Client: The target is cytokinin riboside 5'-monophosphate phosphoribohydrolase: MKIGIFCSANDNIDPDFFKLTAELGRWVGEQGHTLVFGGSNQGLMECIGRAAHEAGAQTVGVVPRILEAGGRVSDSVDVNIACDNLSDRKELILARSDVFVALPGGIGTLDEVFTVAAAHTIGYHRKRVVLYNMKGFWDRAIDMLDDLQCRGFIRGRWTDFITVADSLDEVVAALG

The starting binder is: GPDRVYSKAEQADLLTILVNMMEEHYGPNGGEKYAEAKAKADATRAAIEASKDTKEDNIKIFKMIMDILDETYDDMFD

A model of the two together, with the target as the first chain:
Amino acid sequence: MKIGIFCSANDNIDPDFFKLTAELGRWVGEQGHTLVFGGSNQGLMECIGRAAHEAGAQTVGVVPRILEAGGRVSDSVDVNIACDNLSDRKELILARSDVFVALPGGIGTLDEVFTVAAAHTIGYHRKRVVLYNMKGFWDRAIDMLDDLQCRGFIRGRWTDFITVADSLDEVVAALG
Amino acid sequence: GPDRVYSKAEQADLLTILVNMMEEHYGPNGGEKYAEAKAKADATRAAIEASKDTKEDNIKIFKMIMDILDETYDDMFD
């Protein structure tokens, strides 16, 4: 299957996130899946791309031309899809993936997660996003979603659109 | 890639891409950091317009573009 990854490109983060990310990337490659990601050569993004590539995955990077020009593309990208803005990058990752896994990340990762979830709720697609809750990273986002649902601002259950996984085994189960 | 010498026309295109991404991220009211990056982009545009498309000109201008990218990268790419 084609697995889209949303994550931070920040190098200055908890090293345990790198370890867990590398384990996921290795699994992606060992299963013969395709990795679809932002293609950056930094942070968890480089980590997942390298681990998957080294384990035999085909890796598809969606990379703004300015980043390619600046030498910020991972050497682990097999197929480079060029784009010229952040909106197109997101839409191309969405179009090229069957399912998504969100690793630790910030505002951009949340934007991508909620873009997939929102499109699912209105029937544009049936693609799912898995929050890989490494060391409880997503706990406060989960609490926020629970609160929105409890207060009646989410139709049905948010867990119909977003799956939480607390371990690699749970991620693998959620991907099917 | 970073070792390639980009022509005057290619650099105008790269700078436009970078400015558009900055505007997408920061918006028209992006504060002091955006204002500083935009001022550097305006100066870089002027340098491109004055360029004679020589290898020396194009190397200098490419460095100006990459300096703007380096200063804005962490904000735009998460």

Consultant: Every structure and every rise or fall in binding here is a computed prediction, unconfirmed by experiment.

Client: What happens with binder mutations M to I at position 76 and D to N at position 78?

Consultant: M76 grazes target L86, while terminal D78 hydrogen-bonds to the backbone of target G106. Computed binding goes up, and this mutant becomes the working design. I76 still grazes L86, and N78 shifts to light contact with target S8, A9 and N10. Removing a negative charge may help, though neither mutation is tested alone.

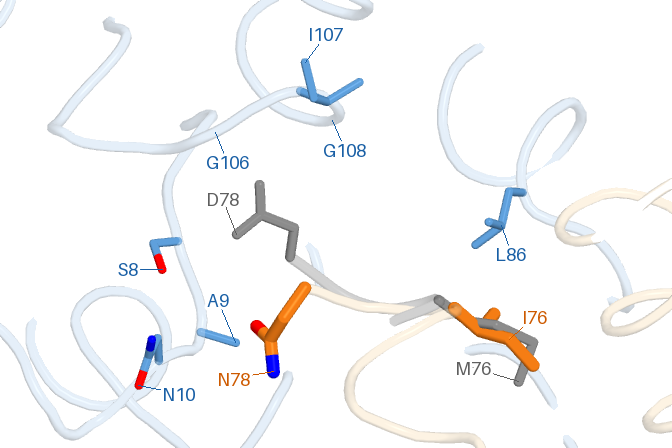
Binder D to N at position 78 and M to I at position 76, old side chains gray and new orange, with target A9, L86 and G106 in blue. Throughout, dashed lines are the polar contacts of just the one model drawn; the description keeps to bonds found in a majority of the models.

Client: And I to K at position 17 with F to Y at position 77?

Consultant: I17, in the first helix, rests against target R65, I66 and D84; F77, in the third, meets target L67 and L86. The pair is predicted to weaken binding greatly. No reliable pose emerges, but both mutations add polarity where hydrophobic contact probably matters.

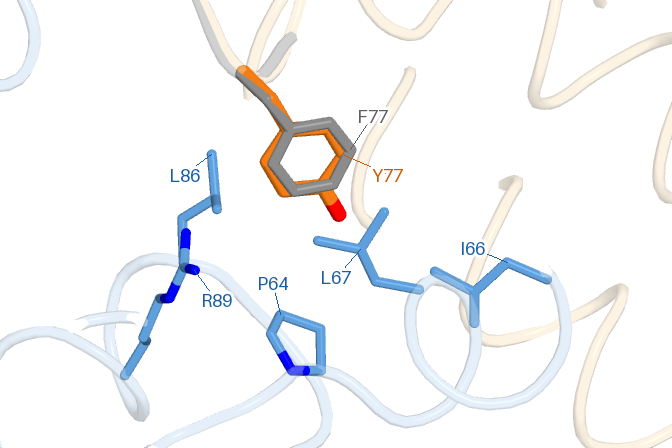
F to Y at position 77, with target P64, L67 and L86.

Client: What about P to Y at position 2 and M to L at position 66?

Consultant: P2 lies against target G70 and G71, and binder M66 against that same G70. Computed binding goes down sharply. Y2 finds no lasting contact, L66 only brushes G70, and binder G1 loses its backbone hydrogen bond to target E68. Proline's rigidity may hold the binder's opening loop in place.

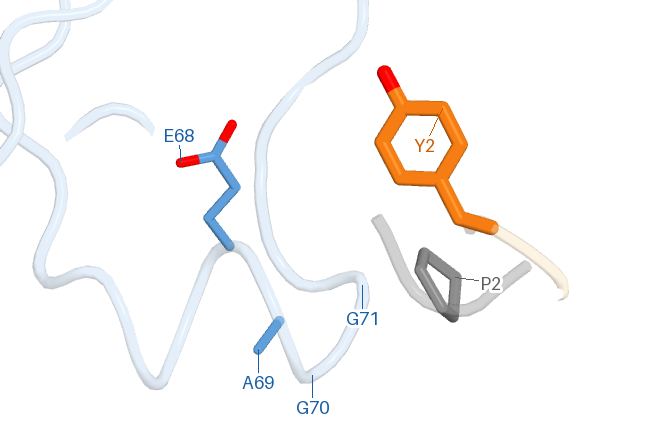
P to Y at position 2, with target E68, G70 and G71.

Client: How about A to L at position 12 and M to L at position 21?

Consultant: In the first helix, A12 has no steady target contact, while M21 touches target P64, N85 and L86. The predicted effect is positive, so both mutations join the working design. L12 stays off the target, and L21 keeps only N85. The contacts don't explain the gain.

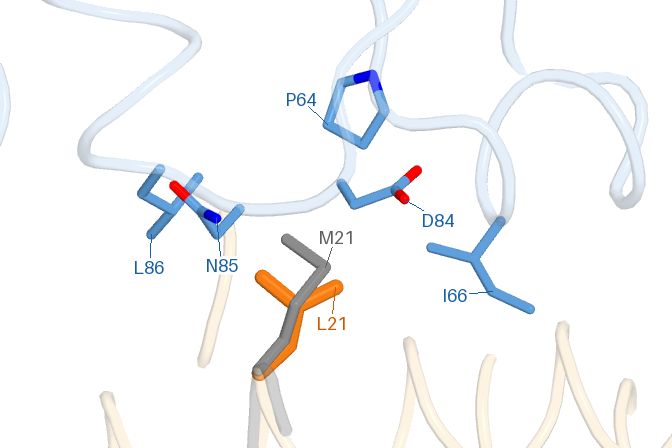
M to L at position 21, with target P64, N85 and L86.

Client: What do G to E at position 1 and F to Y at position 62 do?

Consultant: G1 makes its backbone hydrogen bond to target E68, and F62, in the third helix, leans on target A69. This mutant is inferior by the score. Y62 hydrogen-bonds to the A69 backbone, but E1 has no stable partner and binder P2 leaves target G71. Loosening the opening loop may be the cost.

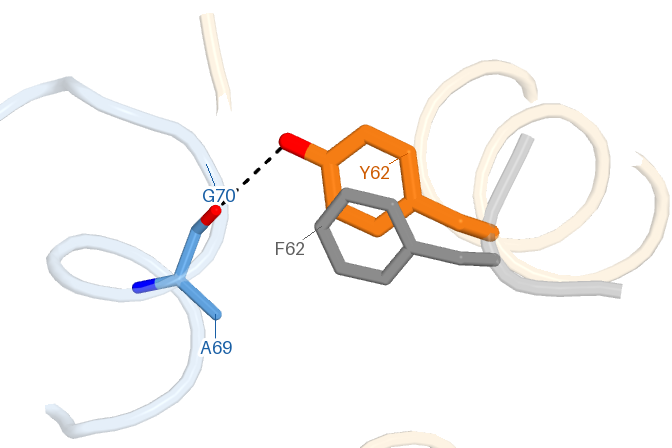
F to Y at position 62, with target A69 and G70.

Client: And Y to H at position 6 with L to V at position 21?

Consultant: Y6, in the opening loop, covers target A69, and L21 meets target N85. The mutations are predicted to destabilize the complex severely. H6 merely skims A69, as V21 does target D84, N85 and L86. Binder E24 gains hydrogen bonds to the backbone of target L86 and S87, apparently too little to offset the looser packing of smaller side chains.

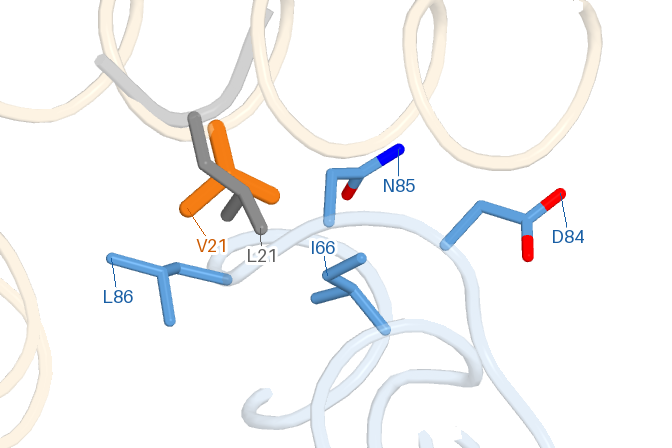
L to V at position 21, with target D84, N85 and L86.

Client: What about L to M at position 21 and N to D at position 78?

Consultant: In the working design, L21 touches target N85, and N78 now sits against target A9, hydrogen-bonded to its backbone. Computed binding goes down. M21 regains target P64 and L86, but D78 loses the hydrogen bond and only brushes that region. A neutral amide, which can donate a hydrogen bond, may suit this loop better.

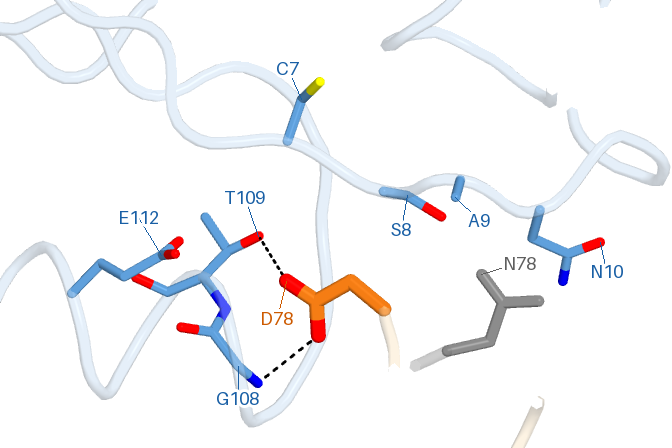
N to D at position 78, with target S8, A9 and N10.

Client: How do L to P at position 14 and I to V at position 65 fare?

Consultant: L14 nestles against target I66 and A69, while binder I65 just reaches that I66. The predicted effect is strongly negative, with no dependable pose. Proline probably disrupts the first helix as well as removing leucine's packing.

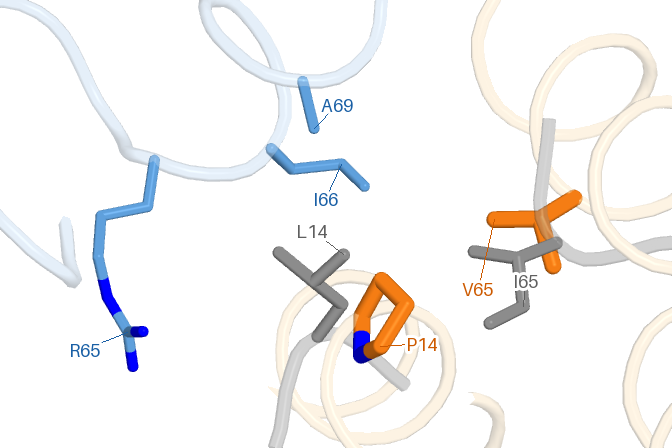
L to P at position 14 and I to V at position 65, with target R65, I66 and A69.

Client: And L to W at position 14 with L to V at position 21?

Consultant: L14 contacts target I66 and A69, and L21 target N85. By the score, this mutant is far inferior, and its placement is uncertain. Tryptophan may be too bulky, though V21 also appears in an earlier unfavorable mutant and could share the blame.

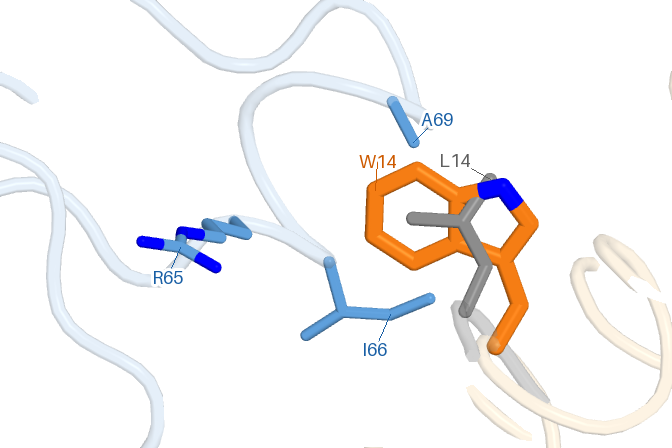
L to W at position 14, with target R65, I66 and A69.

Client: What comes of L to E at position 21 and F to A at position 62?

Consultant: L21 rests on target N85, and F62 on target A69. Computed binding goes down steeply, leaving no trustworthy pose. Glutamate could be repelled by nearby target D84, and alanine gives up the ring's packing surface.

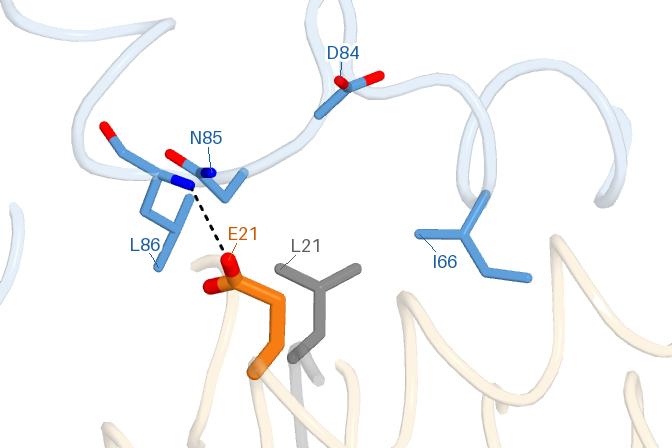
L to E at position 21, with target D84, N85 and L86.

Client: How about P to V at position 2 and L to Y at position 21?

Consultant: P2 touches target G71, and L21 target N85. Together the mutations are predicted to weaken binding greatly. The new contacts can't be assigned, but valine may loosen the opening loop, and tyrosine may crowd the target's strand.

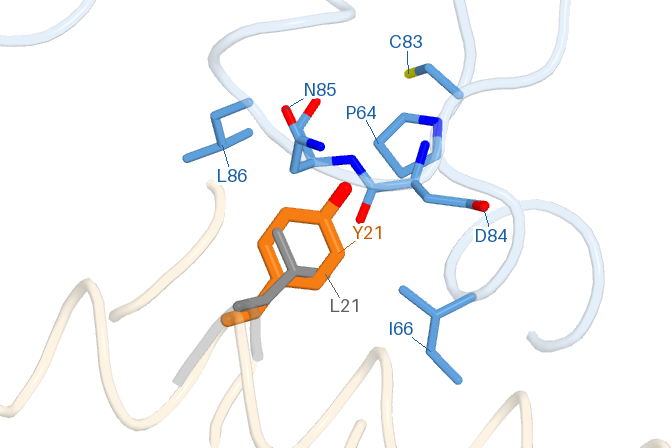
L to Y at position 21, with target P64, D84 and N85.

Client: And L to M at position 18 with L to Y at position 69?

Consultant: Both leucines press on target I66, from different helices, and L69 also meets target L67. The predicted effect is large and negative. M18 keeps its contact, and Y69 adds target G70 and R72. However, binder Y6 loses target A69, and binder M66 shifts from target G70 to A69. The larger ring may displace its neighbors, so extra contacts need not mean a better fit.

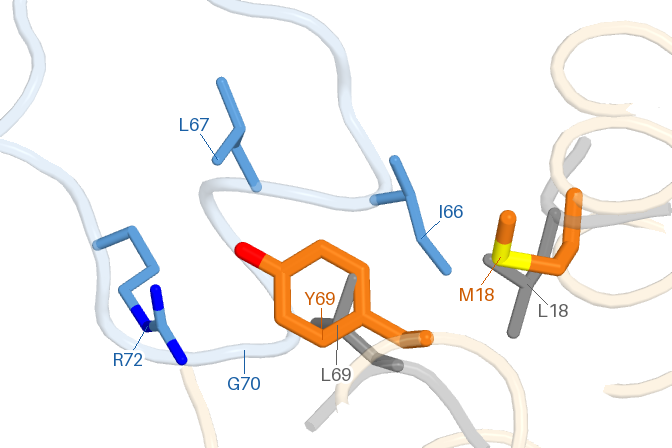
L to Y at position 69 and L to M at position 18, with target I66, L67, G70 and R72.

Client: What about L to M at position 21 and D to R at position 70?

Consultant: L21 meets target N85, while binder D70 forms a salt bridge with target R72. This pair is predicted to destabilize the complex. M21 again adds target P64 and L86, but R70 hardly reaches R72. Replacing an attraction with like charges is a plausible cause, although methionine may contribute.

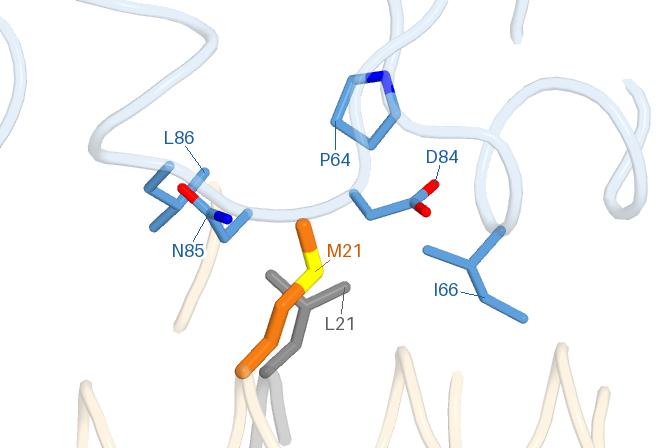
L to M at position 21, with target P64, N85 and L86.

Client: What do P to K at position 2 and I to E at position 17 do?

Consultant: P2 lies on target G71, and I17 on target R65, I66 and D84. Computed binding goes far down. E17 gains a salt bridge with R65 and hydrogen bonds to the R65 and I66 backbone, but loses D84. K2 has no steady contact, and binder G1 releases target E68. The loosened loop, or the cost of partly burying a charge, may outweigh the new bonds.

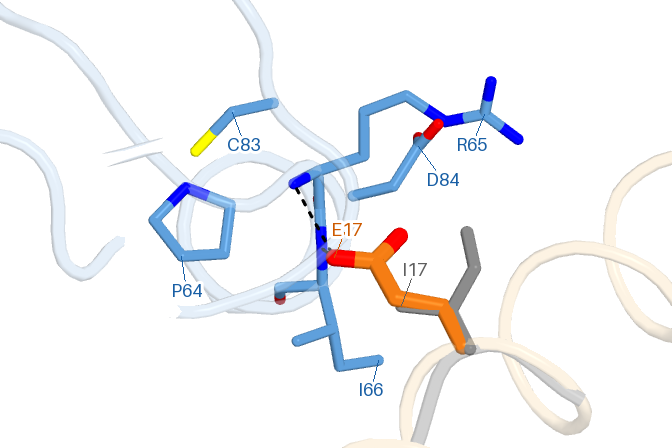
I to E at position 17, with target R65, I66 and D84.

Client: And L to F at position 14 with L to K at position 21?

Consultant: L14 fits against target I66 and A69, and L21 against target N85. The mutant is much inferior by the score, with no convincing pose. Phenylalanine may be too large, as tryptophan may be, and lysine puts a charge at a packing position.

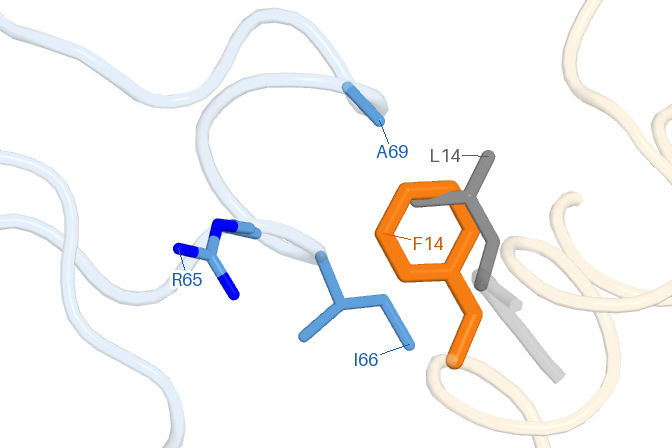
L to F at position 14, with target R65, I66 and A69.

Client: How about F to Y at position 62 and E to L at position 71?

Consultant: F62 leans on target A69, while binder E71, in the same helix, has no lasting target contact. The mutations are predicted to strengthen binding, and both enter the working design. Y62 hydrogen-bonds to the A69 backbone, binder M66 adds contact with A69, and L71 stays off the target. The earlier Y62 mutant makes the same bond yet loses ground, so glutamate at position 1 may hurt there, L71 may help here, or both.

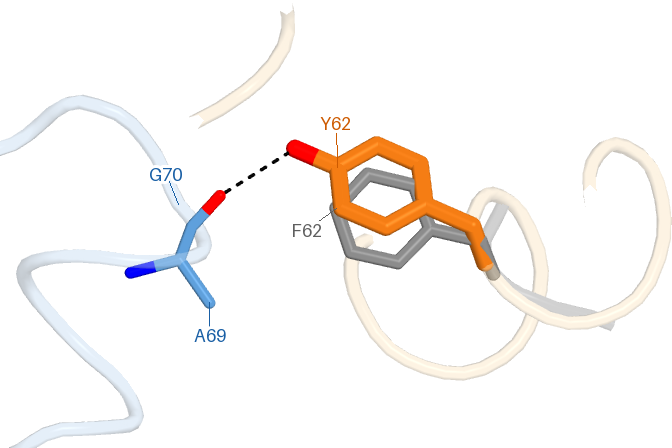
F to Y at position 62, with target A69 and G70.

Client: Which design is best overall?

Consultant: This working design, whose predicted binding is far better than the starting binder's: GPDRVYSKAEQLDLLTILVNLMEEHYGPNGGEKYAEAKAKADATRAAIEASKDTKEDNIKIYKMIMDILDLTYDDIFN

It carries A to L at position 12, M to L at position 21, F to Y at position 62, E to L at position 71, M to I at position 76 and D to N at position 78.

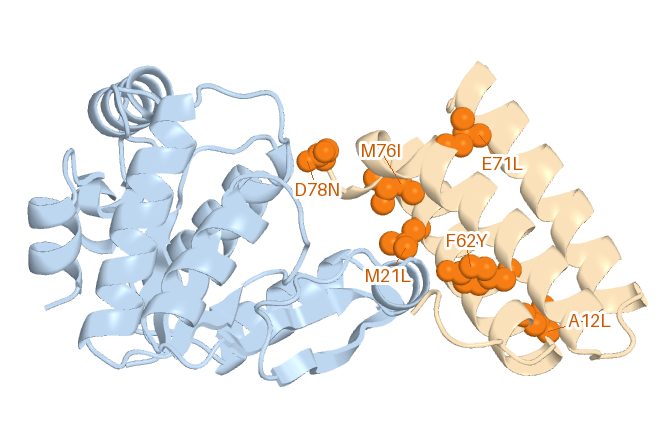
The final complex, with the target pale blue, the binder pale orange and side chains that differ from the start as orange spheres.

Client: So what does this target want from a binder?

Consultant: The predictions favor a closely fitted hydrophobic surface around target I66, L67 and A69. The binder supplies aliphatic L14, I17, L18 and L69, flanked by M66 and the rings of Y6, Y73 and F77. At binder position 21, leucine against target N85 fares best in the combinations tried.

Around that core, they favor acidic D13 and D70 opposite target R65 and R72, a Y62 hydroxyl for the backbone of target A69, and neutral N78 for the backbone of target A9 and N10. They also favor keeping binder G1 and P2 against target E68 and G71.

They disfavor charges at binder positions 17 and 21, large rings at 14, 21 and 69, smaller side chains at 6, 21 and 62, proline at 14, and a positive charge at 70. Since the mutations all come in pairs, each single-position preference remains an inference.